An asparagine on one helix of the signal recognition particle 19 kDa protein, from Thermoproteota, hydrogen-bonds to the backbone of two neighbouring residues in our starting antibody Fv. Around it, the target offers a mix of charged side chains, small hydrophobic patches and exposed loop backbone.

The target sequence: MSKEYRGRRIVLWPANIDSTLSRSEGRKIPLRDAVRKPRVEEIVEAANRLGLNPTVEEAAYPRSWWEQRKRVVVDKVGSKLNTLRMIAQEVKKLREERRRLGK

The starting Fv: VH: QVQLVQSGAEVKKPGASVKVSCKAFGYTFTSYVLHWVRQAPGQGLEWVGWINFKRGDTKYAQKFQGRVTMTRDTSISTAYMELSRLRSDDTAVYYCARLYYVTSNGYRSVWGQGTMVTVSS VL: DIQMTQSPSSVSASVGDRVTIACRASQDILDLLNWYQQRPGKAPQLLIYAADNLASGVPSRFSGSGSGTDFTLTINSLQPEDFATYYCQQSLSSPVTFGGGTKLEIK

Computed backbone of the complex, before any changes:
Amino acid sequence: MSKEYRGRRIVLWPANIDSTLSRSEGRKIPLRDAVRKPRVEEIVEAANRLGLNPTVEEAAYPRSWWEQRKRVVVDKVGSKLNTLRMIAQEVKKLREERRRLGK
Amino acid sequence: QVQLVQSGAEVKKPGASVKVSCKAFGYTFTSYVLHWVRQAPGQGLEWVGWINFKRGDTKYAQKFQGRVTMTRDTSISTAYMELSRLRSDDTAVYYCARLYYVTSNGYRSVWGQGTMVTVSS
Amino acid sequence: DIQMTQSPSSVSASVGDRVTIACRASQDILDLLNWYQQRPGKAPQLLIYAADNLASGVPSRFSGSGSGTDFTLTINSLQPEDFATYYCQQSLSSPVTFGGGTKLEIK
């Protein structure tokens, strides 16, 4: 399987998985699956652990078009929703690991 | 204890292929990637690619694209790297590795012991 | 591809010295920079994760710092067992890339 990855790529804004935001503010996954104020570094680390080929971009945020924000582009696994949930879950694992190590 | 055990050294002629195995002990395979990294004698580390053990999908460094194939057999917890059309500059120690993971005792990596592949006429 | 440049390529130092090794990325890699130690004849081992997090069992004389493009590894009282080659590695994106290595020799 040395060919191009099977799915298309998706754009993940940190807001998309942020438990402190409403859906109208940009969250795209259920609250129970989301994480509080996720950082781009955490999203990249999660995606790399899972082999989702992350790249970081700066772009105009749709809800604040005059504001440039970082976003992460990743390979899609299943649906966009499934991919967002996978990454959010992995960020939770990352945080749990760091909490246990005093970080 | 997580351990990766690789197959033994290989001597090959130019144009041949080699298949290196990497068997995992002491953990359940997960949805994370396993990396392959090589090191030519006296040289630095060079990434070859990764395989996601659960999904089976791969990513290869461009210089190996078309010559490397990474596979796995989940039933025996084993990953494989096959490199074809060998050249003398493929002579290196080949490692399989989890570059990073967390245990109850902290951050770690686990590397196989390395497989020396020598390509000579 | 993100190029990782290490300096110096080698350093000679005495037991008890403070040694600093530099790693520069060709673009911003956030804090996503690991350090590995490789003793002669052995596989590399993780030394520092994400710029400044010590791996399990690593003595406190080792420390890492930096973010963005400039990173350092510091050994604050060199010991005989620290004779090894040190590699930085960016974990921002594929392809995974390593610095060229720094060989630390004890005088």
């Amino acid at each position: 399987m040395s060919k191009e990855y099977r799915g298309r790529r998706i754009v993940l804004w940190p807001a998309n998985i942020d438990s402190t935001l409403s859906r109208s503010e940009g969250r795209k996954i259920p609250l129970r699956d989301a994480v509080r104020k996720p950082r781009v570094e955490e999203i990249v680390e999660a995606a790399n652990r899972l082999g989702l080929n992350p790249t970081v971009e700066e772009a105009a945020y749709p809800r604040s078009w005059w504001e440039q924000r970082k976003r992460v582009v990743v390979d899609k696994v299943g649906s966009k929703l499934n991919t967002l949930r996978m990454i959010a879950q992995e960020v939770k694992k990352l945080r749990e690991e760091r909490r246990r190590l005093g970080k | 204890q997580v351990q990766l055990v690789q197959s033994g050294a290989e001597v090959k002629k130019p144009g041949a292929s080699v298949k290196v195995s990497c068997k995992a002990f002491g953990y359940t395979f997960t949805s994370y990637v396993l990396h392959w990294v090589r090191q030519a004698p006296g040289q630095g580390l060079e990434w070859v690619g990764w395989i996601n053990f659960k999904r089976g999908d791969t990513k290869y460094a461009q210089k190996f694209q078309g010559r490397v194939t990474m596979t796995r057999d989940t039933s025996i917890s084993t990953a494989y790297m096959e490199l074809s059309r060998l050249r003398s500059d493929d002579t290196a120690v080949y490692y399989c590795a989890r570059l990073y993971y967390v245990t109850s005792n902290g951050y770690r990596s686990v590397w196989g012991q390395g497989t020396m592949v020598t390509v000579s006429s | 591809d993100i190029q990782m440049t290490q300096s110096p390529s080698s350093v000679s130092a005495s037991v008890g010295d403070r040694v600093t090794i530099a790693c520069r990325a060709s673009q911003d890699i956030l804090d996503l920079l690991n350090w590995y130690q490789q003793r002669p004849g052995k596989a590399p081992q993780l030394l520092i994760y994400a710029a400044d997090n010590l791996a399990s069992g690593v003595p406190s004389r080792f420390s890492g710092s930096g973010s963005g493009t400039d990173f350092t590894l510091t050994i604050n009282s060199l010991q005989p067992e620290d004779f090894a080659t040190y590699y930085c590695q960016q974990s921002l994106s594929s392809p995974v890339t390593f610095g060229g290595g720094t060989k630390l020799e004890i005088k």

All structures and effects on binding here are computed predictions, not laboratory measurements. Residues are numbered sequentially along each chain, without an antibody numbering scheme.

## Heavy-chain 33 and 55

Is heavy-chain Val33Thr/Arg55Leu worth synthesizing for tighter binding? No, it is predicted to bind far worse than the start. Val33 makes a backbone hydrogen bond with target Arg49, and Arg55 bonds to the backbone of target Leu50 and Gly51. The candidate has no reliable placement. Leucine cannot replace arginine's hydrogen bonds, a plausible cause, though neither substitution is tested alone.

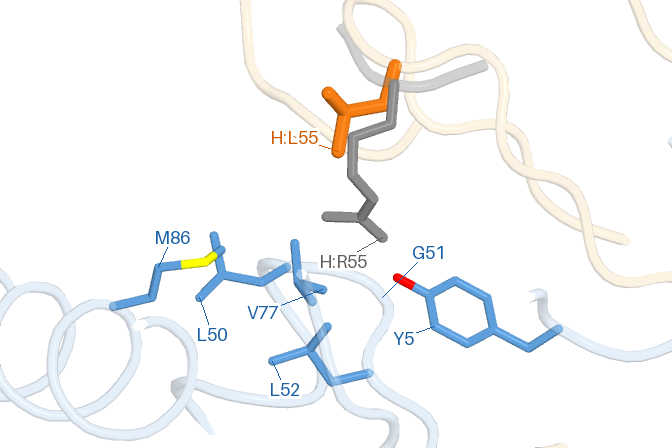
Heavy-chain Arg55Leu laid onto the earlier pose, with the old side chain gray, the new one orange and target residues, including Leu50 and Gly51, blue. The close-ups each come from a single predicted structure, whose polar contacts are dashed; the text follows the consensus of the predictions, so the two can differ.

## Three positions across both chains

Would heavy-chain Thr103Arg with light-chain Leu32Trp/Tyr49Lys change binding? Yes, predicted binding is much weaker, and the pose becomes uncertain. In the current lead, Thr103 only grazes target Leu101, Leu32 rests on target Val44, and Tyr49 hydrogen-bonds to target Glu45. Tryptophan may crowd the valine, but any of the three could be responsible.

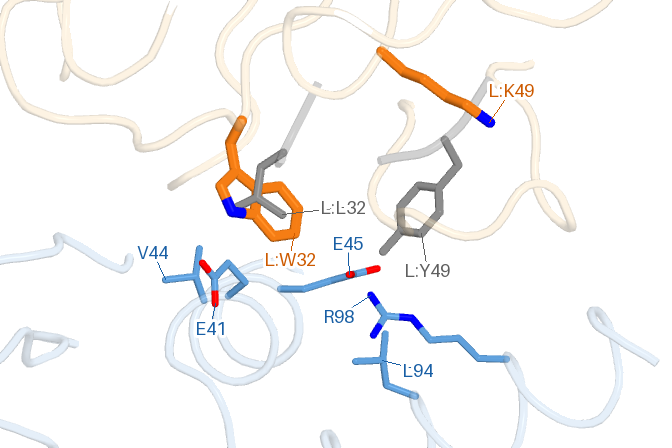
Light-chain Leu32Trp/Tyr49Lys near target Glu41, Val44 and Glu45.

## Heavy-chain 32

Is heavy-chain Tyr32Trp an improvement or a regression? A large regression in predicted binding. The tyrosine lies against target Arg49, Leu50 and Glu90 and hydrogen-bonds to the glutamate. Tryptophan is bulkier and lacks the hydroxyl, which may be why no convincing complex emerges.

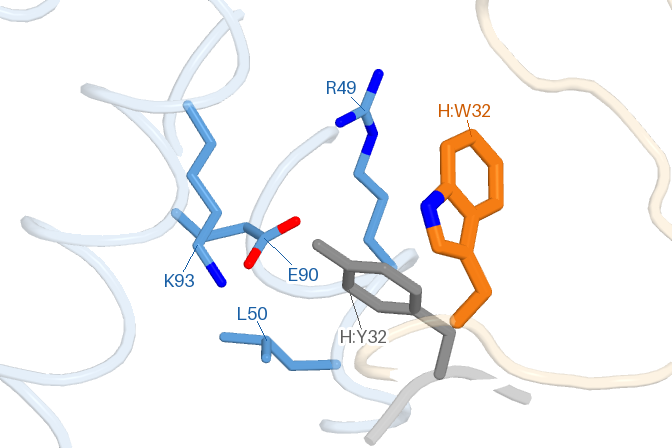
Heavy-chain Tyr32Trp beside target Arg49, Leu50 and Glu90.

## Light-chain 92

Is light-chain Leu92Asn worth making? No, it is expected to bind far worse. Leu92 covers target Val44 and Val56 while its backbone bonds to target Asn48. Asparagine is similar in size but polar, so it probably suits the two valines poorly, and the candidate cannot be placed with confidence.

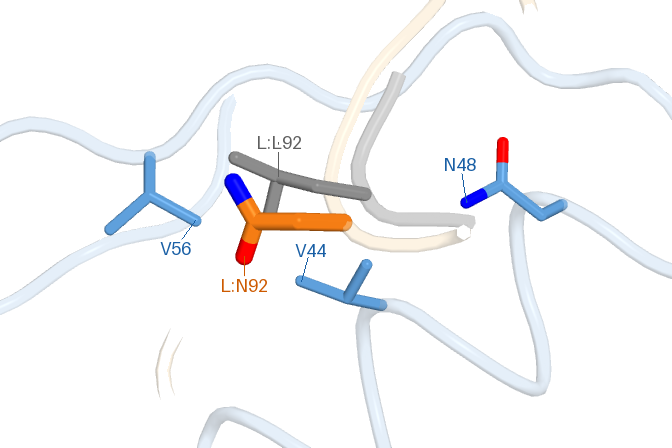
Light-chain Leu92Asn laid onto the earlier pose, with target Val44, Asn48 and Val56.

## Light-chain 91

Would light-chain Ser91Glu bind any differently? Yes, far more weakly in the prediction, with no settled pose. Ser91 supplies the other backbone hydrogen bond to target Asn48. Glutamate could in principle keep it, so the trouble may be its length, or its negative charge near target Glu45.

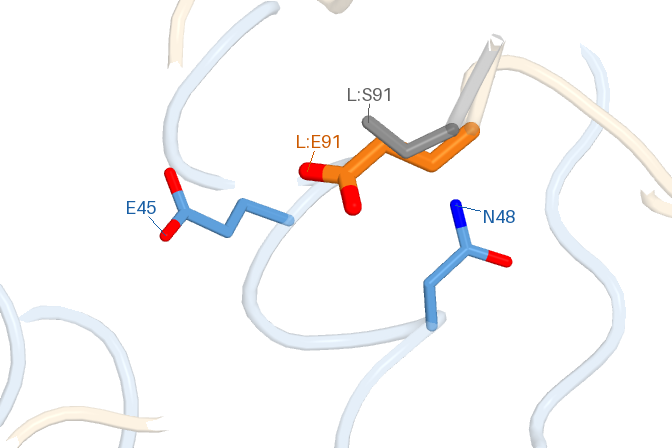
Light-chain Ser91Glu laid onto the earlier pose, with target Glu45 and Asn48.

## The first loop of each chain

Does heavy-chain Tyr32Gly with light-chain Leu30Phe improve on the current lead? No, it is a steep regression in modelled binding. Glycine removes the ring that meets target Arg49, Leu50 and Glu90, while phenylalanine adds bulk where Leu30 touches target Val40 and Glu41. Either could explain the unreliable placement.

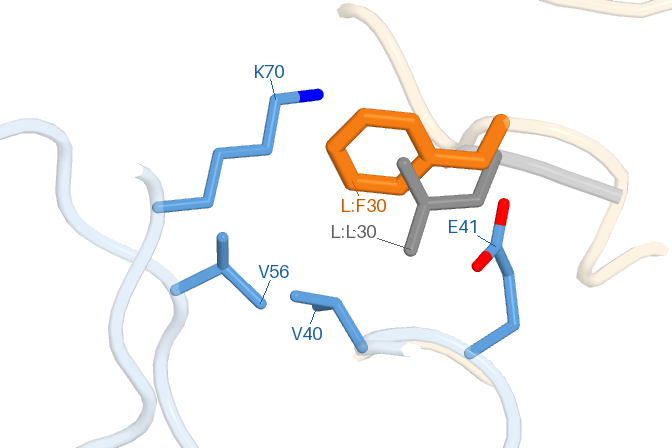
Light-chain Leu30Phe laid onto the earlier pose, near target Val40 and Glu41.

## Light-chain 96

Is light-chain Val96Phe worth synthesizing? Likely yes, as it is predicted to bind more tightly. Valine makes no steady contact, whereas phenylalanine reaches target Asn48 and packs against it, apparently filling unused space. This candidate becomes the current lead.

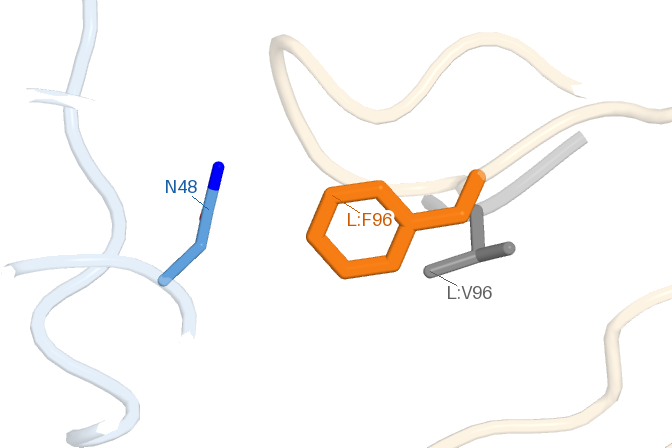
Light-chain Val96Phe beside target Asn48.

## Heavy-chain 107

Would heavy-chain Tyr107Phe alter binding? Yes, predicted binding is stronger, and the substitution carries forward. Both rings rest on target Leu101, and elsewhere light-chain Tyr49 loses its hydrogen bond and packing with target Glu45. These contacts do not explain the gain.

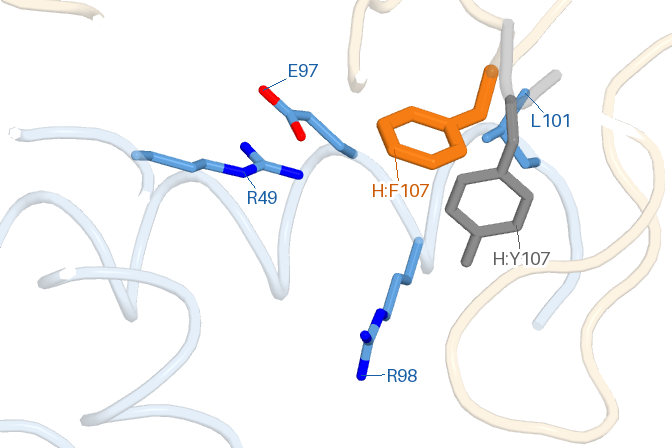
Heavy-chain Tyr107Phe with target Glu97, Arg98 and Leu101.

## Heavy-chain 102 and 107

Is heavy-chain Val102Phe/Phe107Tyr an improvement or a regression? A predicted improvement, making it the current lead. Val102 touches only target Glu97, while Phe102 also covers target Arg100 and Leu101. The restored Tyr107 keeps the Leu101 contact and adds packing and hydrogen bonds with target Glu97 and Arg98. Heavy-chain Tyr100 also gains bonds to target Glu45 and Arg98.

Since removing the hydroxyl at 107 helped a moment ago, its value may depend on the residue at 102, but the paired substitutions leave that open.

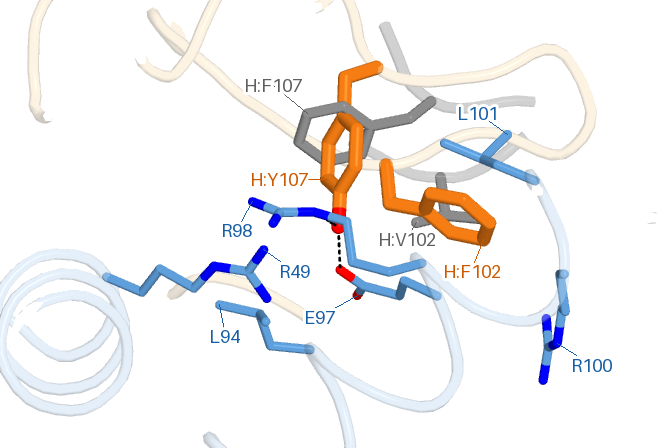
Heavy-chain Val102Phe/Phe107Tyr with target Glu97, Arg98, Arg100 and Leu101.

## Heavy-chain 30 and 55, light-chain 92

Does heavy-chain Thr30Asp/Arg55Tyr with light-chain Leu92Ser merit synthesis? No, computed binding is far worse, with no dependable pose. Thr30 has no steady contact, Leu92 holds its backbone bond to target Asn48, and Arg55 bonds to the backbone of target Leu50 and Gly51 while touching target Val77. Earlier losses make 55 and 92 the likelier suspects.

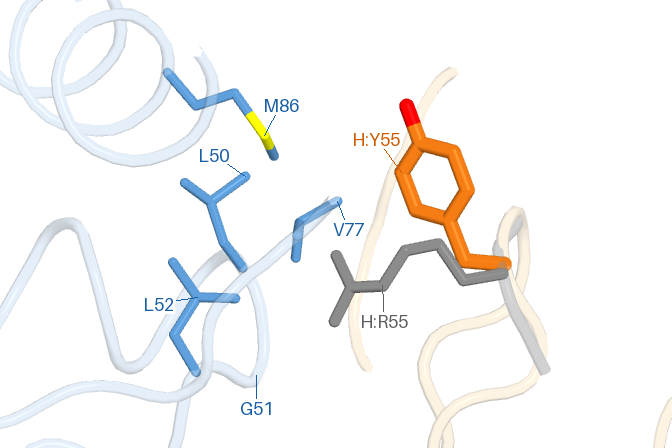
Heavy-chain Arg55Tyr laid onto the earlier pose, with target Leu50, Gly51 and Val77.

## Heavy-chain 59 and light-chain 93

Would heavy-chain Lys59Ser with light-chain Ser93Ile bind any differently? No, predicted binding is essentially unchanged, so the current lead stays. Position 59 only brushes target Asn53 either way. Ile93 trades serine's glancing contacts with target Asn48 and Pro54 for packing on target Thr55, showing that a new contact need not bring a net gain.

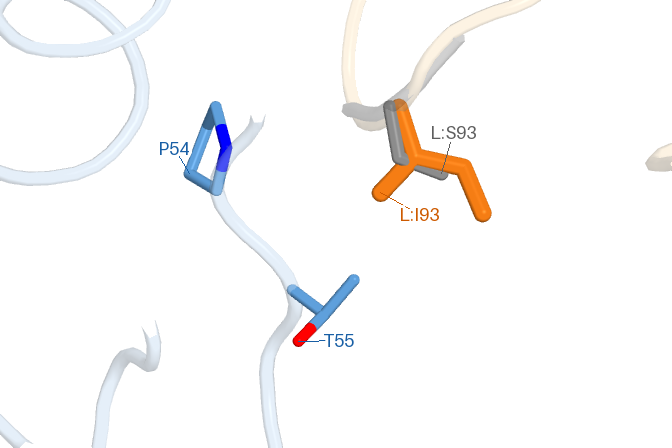
Light-chain Ser93Ile beside target Pro54 and Thr55.

## Two aspartates and a leucine

Is heavy-chain Asp57Asn with light-chain Asp31Asn/Leu92Ile a step forward or back? A step forward in predicted binding, and all three enter the current lead. Asp57 hardly reaches target Gly51, but Asn57 bonds to its backbone, perhaps because an amide can donate a hydrogen bond. Asn31 removes a negative charge close to target Glu41, probably easing repulsion.

Ile92 keeps the backbone bond to target Asn48 and adds packing on target Val56, while light-chain Ser94 gains a bond to target Asn53. No single substitution can take the credit.

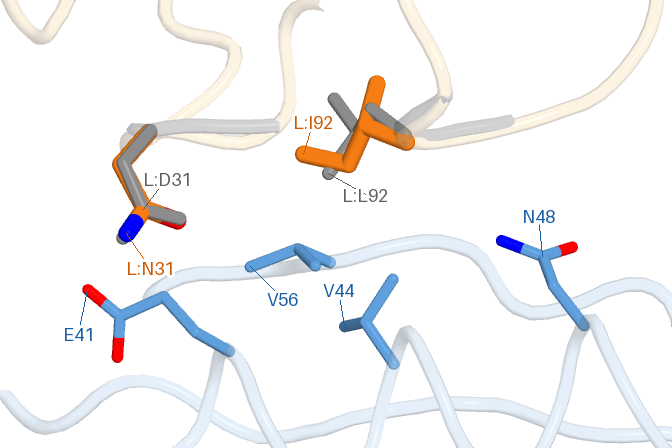
Light-chain Asp31Asn/Leu92Ile with target Glu41, Val44, Asn48 and Val56.

## Heavy-chain 102 and 107, light-chain 32

Is heavy-chain Phe102Arg/Tyr107Leu with light-chain Leu32Trp worth making? No, it is expected to bind far worse, and its placement is unresolved. It removes both rings from the target helix spanning Glu97 to Leu101 and again puts tryptophan where leucine meets target Val44. Lost packing and crowding could both contribute.

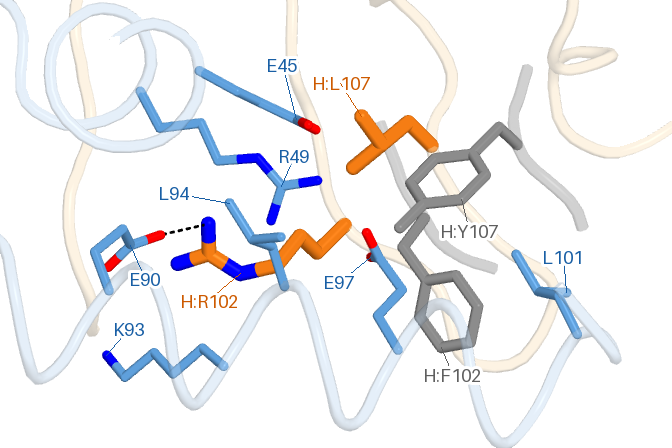
Heavy-chain Phe102Arg/Tyr107Leu with target residues including Leu94, Glu97 and Leu101.

## Heavy-chain 102

Would heavy-chain Phe102Leu alone change binding? Yes, modelled binding is weaker. Leucine still meets target Glu97 and Leu101 but loses target Arg100, and a new bond from heavy-chain Tyr32 to target Arg49 does not compensate. The ring's reach seems to matter beyond simple hydrophobicity.

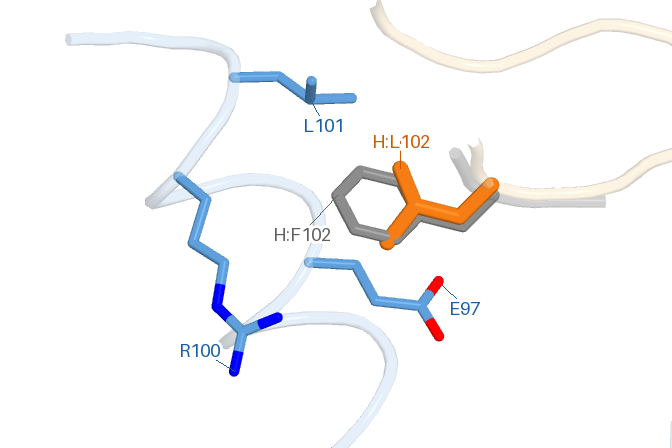
Heavy-chain Phe102Leu beside target Glu97, Arg100 and Leu101.

## Heavy-chain 107, light-chain 30 and 96

Is heavy-chain Tyr107Asn with light-chain Leu30Ile/Phe96Tyr an improvement or a regression? A predicted regression. Asn107 loses tyrosine's hold on target Glu97, Arg98 and Leu101, and heavy-chain Tyr100 releases target Glu45 and Arg98. Ile30 keeps target Glu41 but swaps target Lys70 for Val40, while Tyr96 replaces packing on target Asn48 with a hydrogen bond. The heavy-chain losses are the likeliest cause, though they are not isolated.

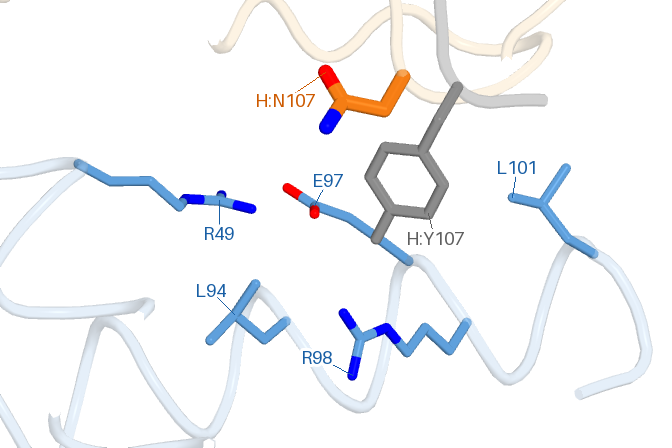
Heavy-chain Tyr107Asn with target Glu97, Arg98 and Leu101.

## Heavy-chain 102 and 103, light-chain 92

Is heavy-chain Phe102Leu/Thr103Pro with light-chain Ile92Leu worth synthesizing? No, it is predicted to bind worse. Leu102 retains only target Glu97, and Pro103 skims target Arg100 where threonine has no steady contact. Leu92 keeps its backbone bond but loses target Val56. Heavy-chain Asn57 and Tyr100 also lose bonds to target Gly51 and Glu45, respectively. Phe102Leu is unfavorable by itself, so the other two substitutions' roles remain unclear.

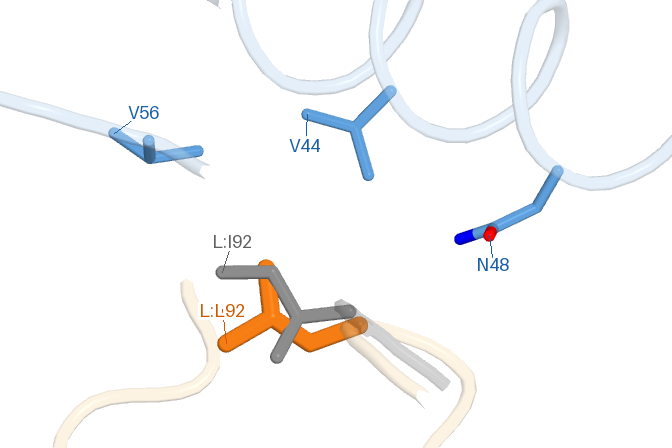
Light-chain Ile92Leu with target Val44, Asn48 and Val56.

## What this target wants

The best design carries heavy-chain Asp57Asn/Val102Phe and light-chain Asp31Asn/Leu92Ile/Val96Phe. It is predicted to bind far better than the start, with a confidently modelled interface.

Its sequence: VH: QVQLVQSGAEVKKPGASVKVSCKAFGYTFTSYVLHWVRQAPGQGLEWVGWINFKRGNTKYAQKFQGRVTMTRDTSISTAYMELSRLRSDDTAVYYCARLYYFTSNGYRSVWGQGTMVTVSS VL: DIQMTQSPSSVSASVGDRVTIACRASQDILNLLNWYQQRPGKAPQLLIYAADNLASGVPSRFSGSGSGTDFTLTINSLQPEDFATYYCQQSISSPFTFGGGTKLEIK

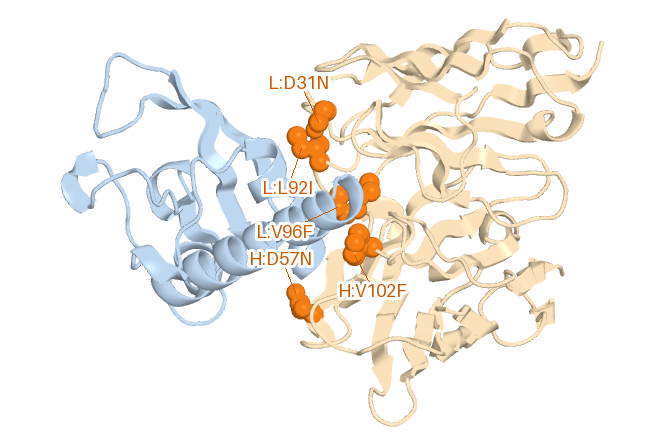
The whole final complex, with the target pale blue, the binder pale orange and side chains that differ from the start as orange spheres.

The predictions favor aromatic side chains in the third heavy-chain loop: Phe102 and Tyr107 along the target helix from Glu97 to Leu101, and Tyr100 bonding to target Glu45 and Arg98. Around target Asn48, they favor backbone bonds from light-chain 91 and 92, with a small serine at 91, a branched hydrophobic residue at 92 and phenylalanine at 96. The backbone of target Leu50 and Gly51 appears to suit hydrogen-bond donors, supplied by heavy-chain Asn52, Arg55 and Asn57. Near target Glu41, a neutral light-chain 31 looks preferable, though that rests on a combined candidate.

The predictions argue against tryptophan at heavy-chain 32, leucine at heavy-chain 102, glutamate at light-chain 91 and asparagine at light-chain 92. Less certainly, because these substitutions come only in groups, they also disfavor replacing heavy-chain Arg55, putting tryptophan at light-chain 32 or giving up the ring at heavy-chain 107.